Scientist: A methionine sits at the centre of this site on ClpS, the bacterial Clp protease adapter, and the binder is a nanobody.

The target is: MHNEKGKNGDEYRHDAFIMPKMRSKLQKPKLYRVLLLDDDYTPMDFVIFVLKSFFKKNFEEAMHIMLSVHQNGVGECGIYNYEVAEMKIIQVRECARQNEHPLQCVMEWK

The starting binder is: QVQLQESGGGLVQPGGSLRLSCAASGFLSGNSIESWVRQAPGEGREWVSAINLRSGPIYYADSVKGRFTIARDNVKNTLYLLMDSLKSDDTAVYYCARIELNPYGRPLRIIWGQGTQVTVSS

Predicted structure:
């Protein structure tokens, strides 16, 4: 509670300060869709594995997204802030490279 | 041309058991995924279980893990769904579906059966 106006009762007396109004002042971070792209070679069970392993999808969710990749050319894996989206893309790329699949994972600004 | 015919549905009390069968006719390659999909009235289709005949993995929906078992008789080319501890939420039309794969394991087509009704009611 270091505010000049004494706005809050809740206070952390530690060296770190947390103002109760920080939530109302925070801008929402830009969000990104992480997408898998269709290709001619990546097997469907690898796509399902990726969705379960890196995007916390259960089998049913993973199956629906995999079919969307196949049918529509693209499947949405999740929506994240920039740093998480970048990490997911790196994880997928490395996994695909290690398994010799051309699966592409990209992000787009929401 | 492959055709699929389900059987074994019916009315059962909660806690009961059923075995669904899916008989396949025509030429069947091992390069496929065989699966069970269910649809409750007014709802979308839910993938319940699958077996990848090409690579071996078996999958279950979280809602059925520990209660349902997928099995295959390779002599009869028949897929089974063994359903135990049935609940009212399991009430649906159950379809078998065969996803035929290309040499790389990508889906080419899905072949659907006609469906068999499972009703779990007291």
């Amino acid at each position: 509670m270091h505010n000049e106006k004494g706005k809050n009762g809740d206070e952390y007396r530690h060296d770190a300060f947390i103002m109760p109004k920080m939530r109302s002042k925070l801008q929402k971070p830009k969000l990104y869709r992480v997408l898998l792209l269709d290709d001619d070679y990546t097997p469907m069970d690898f796509v399902i594995f990726v969705l379960k392993s890196f995007f916390k999808k259960n089998f049913e969710e993973a199956m629906h997204i995999m079919l969307s990749v196949h049918q529509n050319g693209v499947g949405e894996c999740g929506i994240y802030n920039y740093e998480v989206a970048e990490m997911k893309i790196i994880q997928v790329r490395e996994c695909a490279r290690q398994n010799e699949h051309p699966l592409q994972c990209v992000m787009e600004w929401k | 041309q492959v055709q699929l015919q389900e059987s074994g549905g019916g009315l059962v009390q909660p806690g009961g058991s059923l075995r669904l069968s899916c008989a396949a006719s025509g030429f069947l390659s091992g390069n496929s995924i065989e699966s069970w999909v269910r649809q409750a009235p007014g709802e979308g289709r839910e993938w319940v279980s699958a077996i990848n005949l090409r690579s071996g993995p078996i999958y279950y929906a979280d809602s059925v893990k520990g209660r349902f078992t997928i099995a295959r008789d390779n002599v009869k080319n028949t897929l089974y769904l063994l359903m135990d501890s049935l609940k009212s939420d399991d009430t649906a039309v159950y379809y078998c579906a065969r996803i035929e794969l290309n040499p790389y394991g990508r889906p080419l087509r899905i072949i659907w059966g006609q469906g068999t009704q499972v009703t779990v009611s007291s």

How do they meet?

Colleague: Every structure and binding effect here is computed rather than measured. Numbering runs sequentially along each chain, with no antibody scheme. The binder's CDR1 and CDR3 loops surround target Met44, CDR2 hydrogen-bonds to target Asp45, and framework Trp47 lies against a neighbouring target helix.

Scientist: I'm considering ordering Ala50→Met with Gly105→Phe. Is predicted binding better or worse than at the start?

Colleague: Far worse, with no reliable pose. Ala50 in CDR2 only grazes target Phe59, while Gly105 in CDR3 hydrogen-bonds to target Met44, backbone to backbone. Either bulky replacement might crowd the interface.

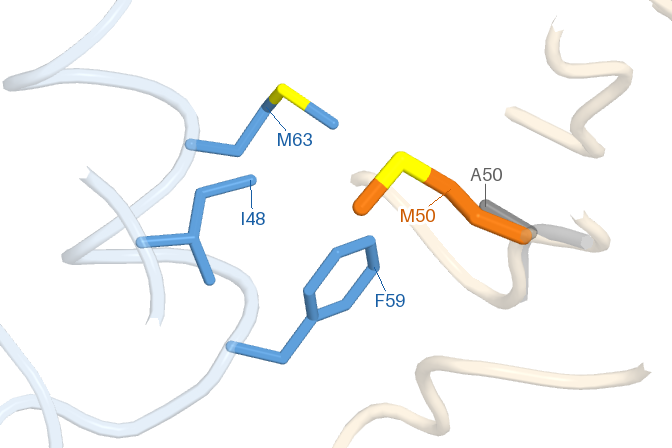
Ala50→Met is overlaid on the earlier pose, with the old side chain gray, the new one orange, and target Ile48, Phe59 and Met63 blue. Each close-up shows one of several predicted models, with close polar atoms joined by dashes; some don't hold up in repeat predictions, and the text doesn't count them.

Scientist: What does Tyr59→Phe do?

Colleague: It weakens predicted binding. The binder's Tyr59, in CDR2, rests against the target's Phe59, and without its hydroxyl the pose becomes uncertain. Since the ring remains, that contact doesn't explain the loss.

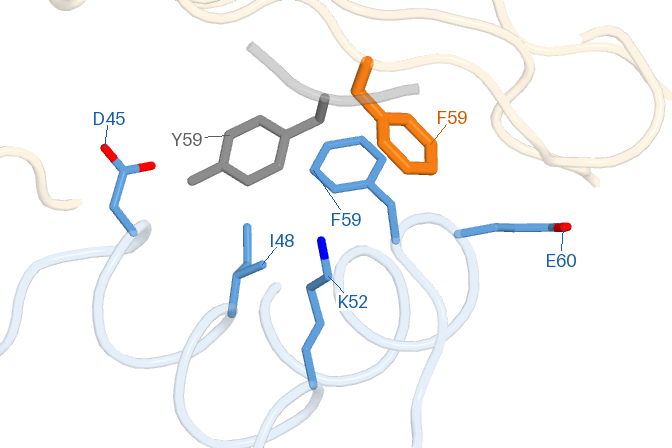
Tyr59→Phe is shown with target Asp45, Ile48 and Phe59.

Scientist: Would Asn102→Asp help or hurt?

Colleague: It hurts badly in the prediction. Asn102 in CDR3 just brushes target Asp40, and the new design has no settled placement. An added negative charge beside the target's Asp38, Asp39 and Asp40 is plausibly repelled.

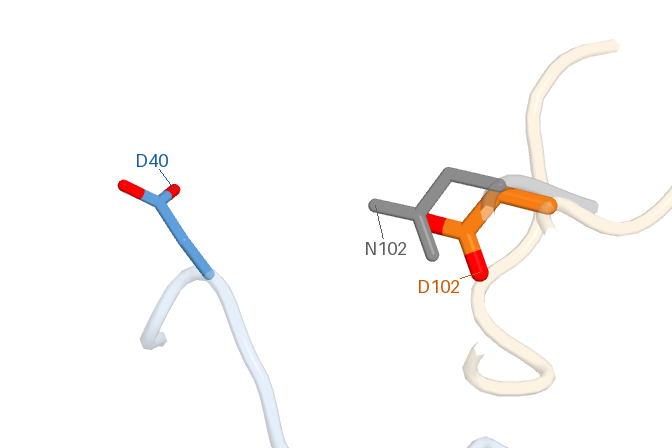
Asn102→Asp is shown with target Asp40.

Scientist: Does Leu101→Glu tighten or loosen the modelled complex?

Colleague: It loosens it. Leu101 in CDR3 lies against target Met44, and glutamate yields no dependable pose. A carboxylate probably makes a poor partner for that nonpolar side chain.

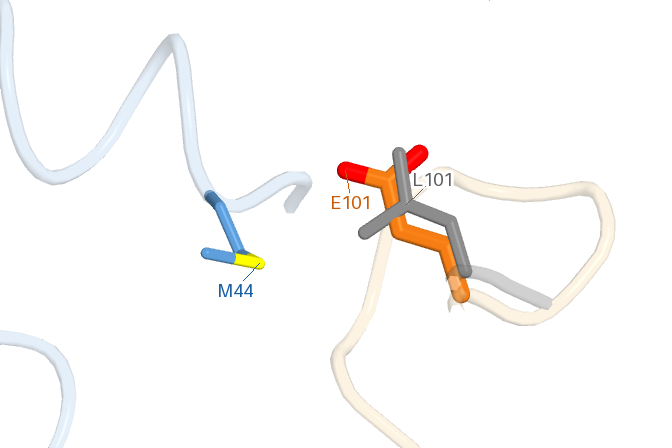
Leu101→Glu appears with target Met44.

Scientist: Should I expect better or worse binding from Gly105→Leu with Pro107→Lys?

Colleague: Worse; predicted binding drops, and the pose is unclear. Pro107 in CDR3 touches target Met44, Met66 and His70, and its backbone hydrogen-bonds to that histidine. Lysine may not suit this largely nonpolar patch, or leucine may obstruct the backbone bond that Gly105 makes.

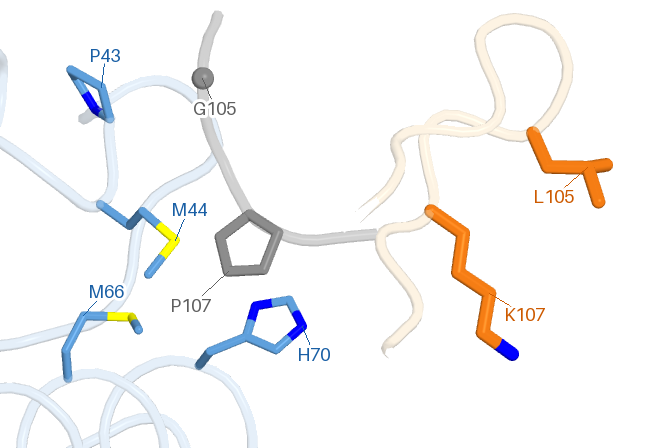
Gly105→Leu and Pro107→Lys are overlaid on the earlier pose with target Pro43, Met44, Met66 and His70.

Scientist: What do Tyr59→Pro and Ile99→Gln do together?

Colleague: They weaken computed binding, and the binder sits differently. Originally Tyr59 meets target Phe59, and Ile99 in CDR3 meets target Met44. Now Pro59 touches that methionine, while Gln99 contacts and hydrogen-bonds to target His64. The new arrangement apparently doesn't repay the lost packing.

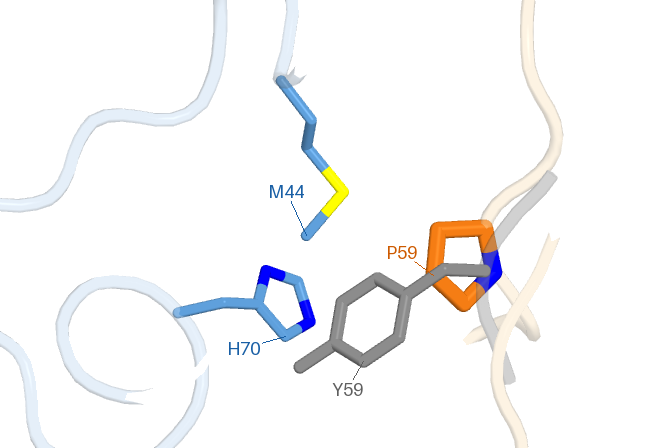
Tyr59→Pro is shown with target Met44 and His70, the old binder laid onto the new pose.

Scientist: Would Ile99→Thr alone help or hurt?

Colleague: It is predicted to hurt greatly, leaving no convincing pose. Threonine is branched like isoleucine but smaller and more polar, so it probably covers target Met44 less well.

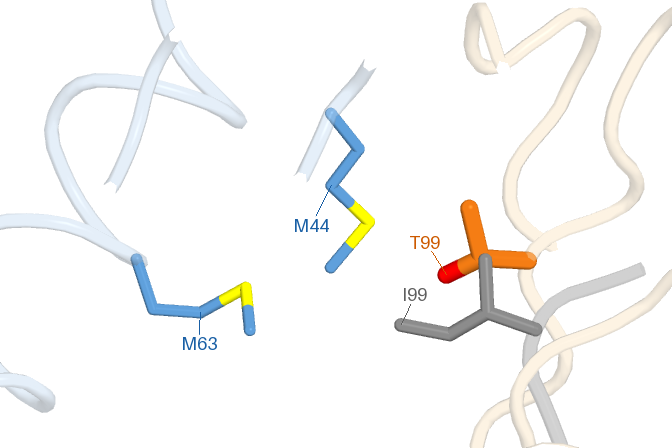
Ile99→Thr appears with target Met44 and Met63.

Scientist: In the model, does Arg106→Lys tighten or loosen the complex?

Colleague: It tightens it, and this design becomes the current lead. At this CDR3 position, lysine keeps the salt bridge to target Asp38 and the hydrogen bond to target Asp39's backbone, but gives up contact with target Tyr41. The backbone of binder Leu108 gains a hydrogen bond to target His70. Perhaps the smaller charged group lets the loop settle better.

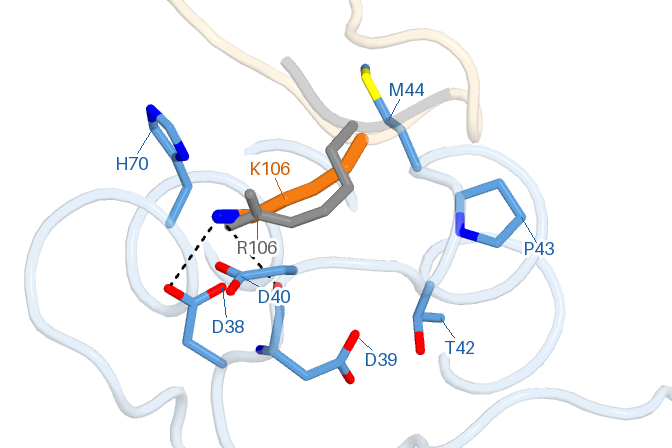
Arg106→Lys is shown with target Asp38, Asp39, Asp40 and His70.

Scientist: If I order Ile33→Arg on the current lead, is predicted binding better or worse?

Colleague: Much worse. Ile33 in CDR1 touches target Met44, and with arginine no clear pose emerges. Burying a long, charged side chain there is likely costly.

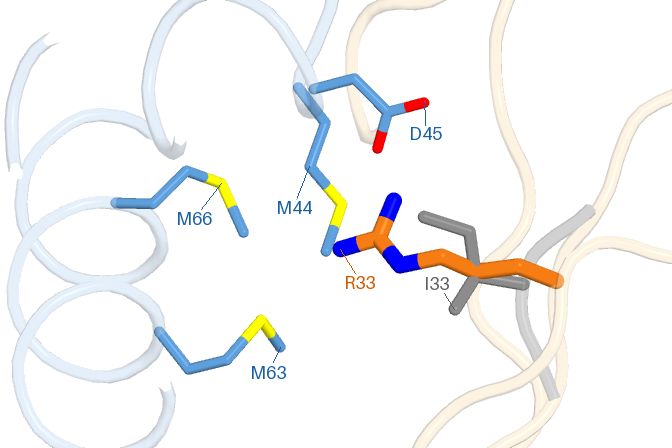
Ile33→Arg is overlaid on the earlier pose with target Met44, Asp45, Met63 and Met66.

Scientist: What does Tyr104→Thr with Gly105→Ser do?

Colleague: It sharply weakens predicted binding, and the placement becomes unreliable. Threonine removes the CDR3 ring that leans on target Tyr41, while serine adds a side chain where the backbone meets target Met44. Glycine allows turns that other residues resist, but the pair doesn't tell us which replacement matters.

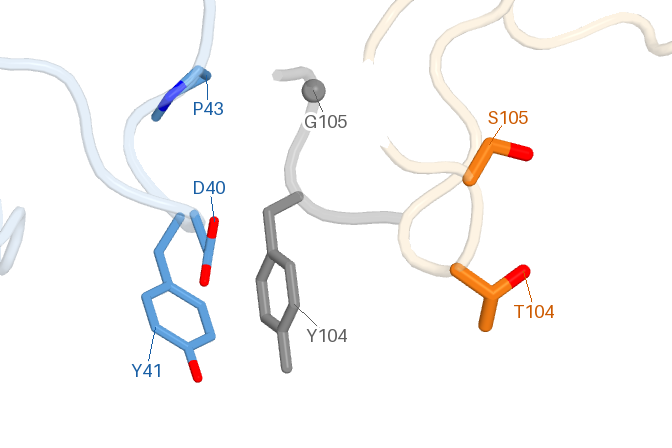
Tyr104→Thr and Gly105→Ser are overlaid on the earlier pose with target Asp40, Tyr41 and Pro43.

Scientist: Would Ser32→Ala with Ile33→Met help or hurt?

Colleague: It helps greatly in the model, so both join Lys106 in the current lead. Position 32 makes no lasting target contact either way. Met33 keeps the contact with target Met44 and also reaches target Met63, suggesting that a flexible nonpolar chain fits between them. Binder Leu101 also picks up packing against target Met44, and Lys106 a hydrogen bond to target His70. Neither replacement can take sole credit.

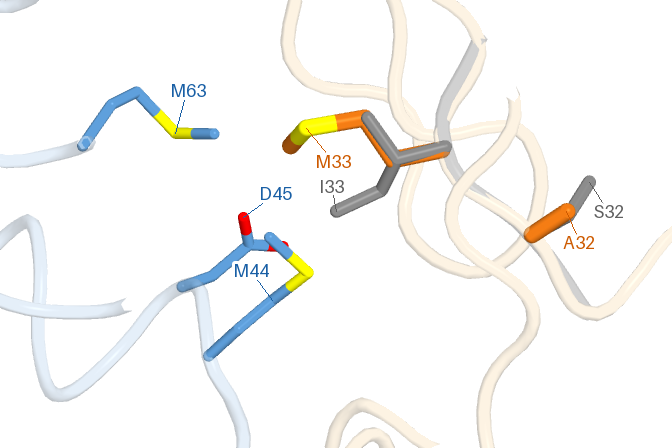
Ser32→Ala and Ile33→Met appear with target Met44, Asp45 and Met63.

Scientist: Does Tyr104→Arg tighten or loosen the complex?

Colleague: Neither; modelled binding is about the same, so the current lead stays. Arginine leans on target Tyr41 as tyrosine does. Binder Lys106 trades packing against target Asp39 for a hydrogen bond to its backbone. Binder Trp47 loses contact with target Phe59, and Asn102 loses a hydrogen bond to target Asp40's backbone.

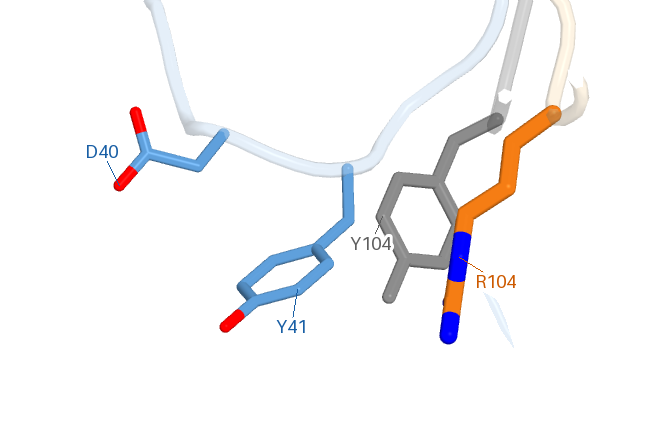
Tyr104→Arg is shown with target Asp40 and Tyr41.

Scientist: Is Tyr59→Ile expected to bind better or worse than the current lead?

Colleague: Worse. In this lead, Tyr59 hydrogen-bonds to target Asp45 and touches target Ile48 and Phe59. Isoleucine keeps only the last contact, and binder Lys106 loses its bond to target His70. Those losses may account for the drop.

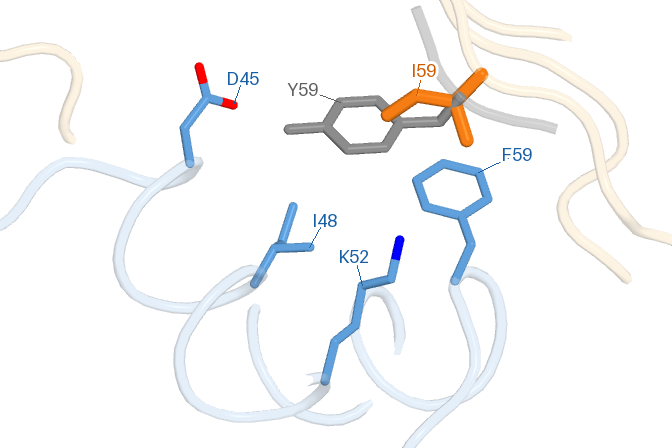
Tyr59→Ile appears with target Asp45, Ile48, Lys52 and Phe59.

Scientist: What do Tyr104→Ser and Pro107→Ile do?

Colleague: They strengthen predicted binding, and both enter the current lead. Ser104 gives up target Tyr41 and only skims target Pro43. Ile107 lies against target Met66 and His70, whereas proline touches target Met44 and His70 and hydrogen-bonds to the latter through its backbone.

Binder Lys106 gains contact with target Tyr41 and swaps packing against target Asp39 for a bond to its backbone. Binder Tyr59 and Asn102 lose their hydrogen bonds to target Asp45 and Asp40, respectively. Isoleucine may suit the helix surface, but these mixed changes don't clearly explain the gain.

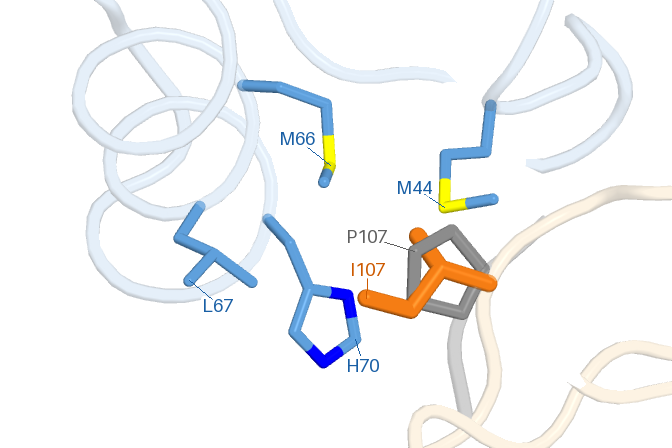
Pro107→Ile is shown with target Met44, Met66, Leu67 and His70.

Scientist: Would Tyr59→Leu help or hurt?

Colleague: Neither, really, in the prediction, so tyrosine stays. Both side chains rest against target Phe59. Tyrosine has no hydrogen bond to lose in this lead, though that cannot be the whole explanation, since it also has none at the start, where phenylalanine does worse.

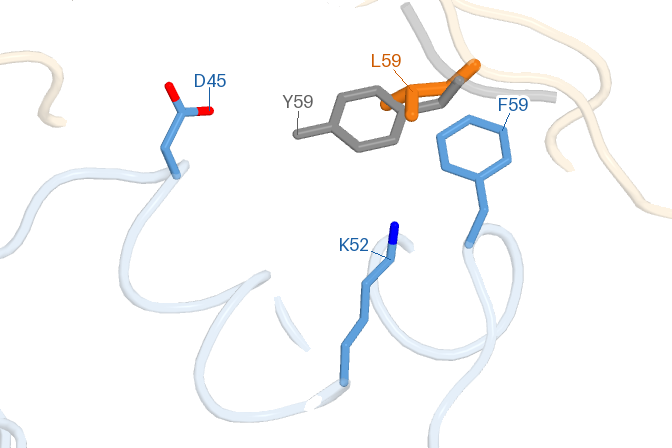
Tyr59→Leu appears with target Asp45, Lys52 and Phe59.

Scientist: Does Ser104→Asn tighten or loosen the modelled complex?

Colleague: Neither; it is essentially unchanged, and serine stays. Both small polar residues merely graze target Pro43, so there is probably little to gain or lose.

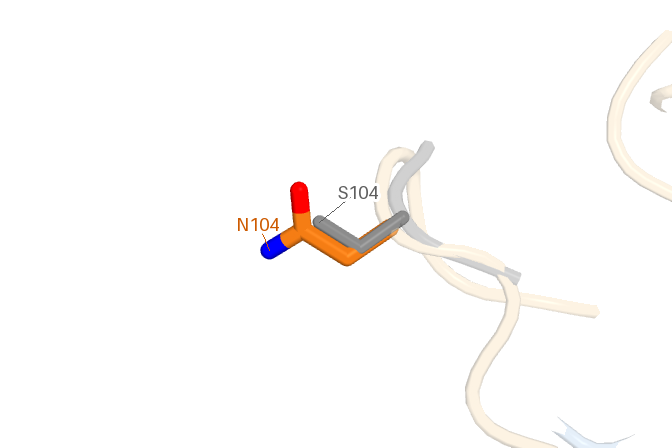
Ser104→Asn is shown with no target residue close enough to draw.

Scientist: Which design is best overall?

Colleague: The one carrying Ser32→Ala, Ile33→Met, Tyr104→Ser, Arg106→Lys and Pro107→Ile. It is predicted to bind far better than the start, with a well-defined interface.

Its sequence is: QVQLQESGGGLVQPGGSLRLSCAASGFLSGNAMESWVRQAPGEGREWVSAINLRSGPIYYADSVKGRFTIARDNVKNTLYLLMDSLKSDDTAVYYCARIELNPSGKILRIIWGQGTQVTVSS

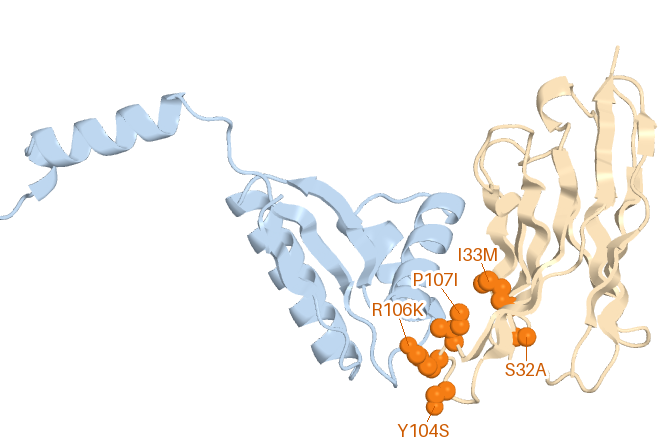
The whole final complex shows the target in pale blue and the binder in pale orange, with side chains that differ from the start as orange spheres.

Scientist: So what does this target want from a binder?

Colleague: The predictions favor nonpolar side chains around target Met44, supplied by binder Met33, Ile99 and Leu101, with Gly105 bonding to its backbone. Along the neighbouring helix, they favor hydrophobic cover from binder Trp47, Tyr59, Ile107 and Ile110. Leucine also serves at position 59 in the best design, although phenylalanine and isoleucine fall short in earlier ones.

The acidic parts of the site take polar partners: binder Lys106 pairs with target Asp38, and binder Asn52 and Ser55 hydrogen-bond to target Asp45. Binder position 104 tolerates several side chains.

The predictions disfavor charged or polar replacements around target Met44, and negative charge at binder position 102 beside the acidic loop. Keeping Gly105 also looks prudent, since every design replacing it fares worse, though always alongside another replacement.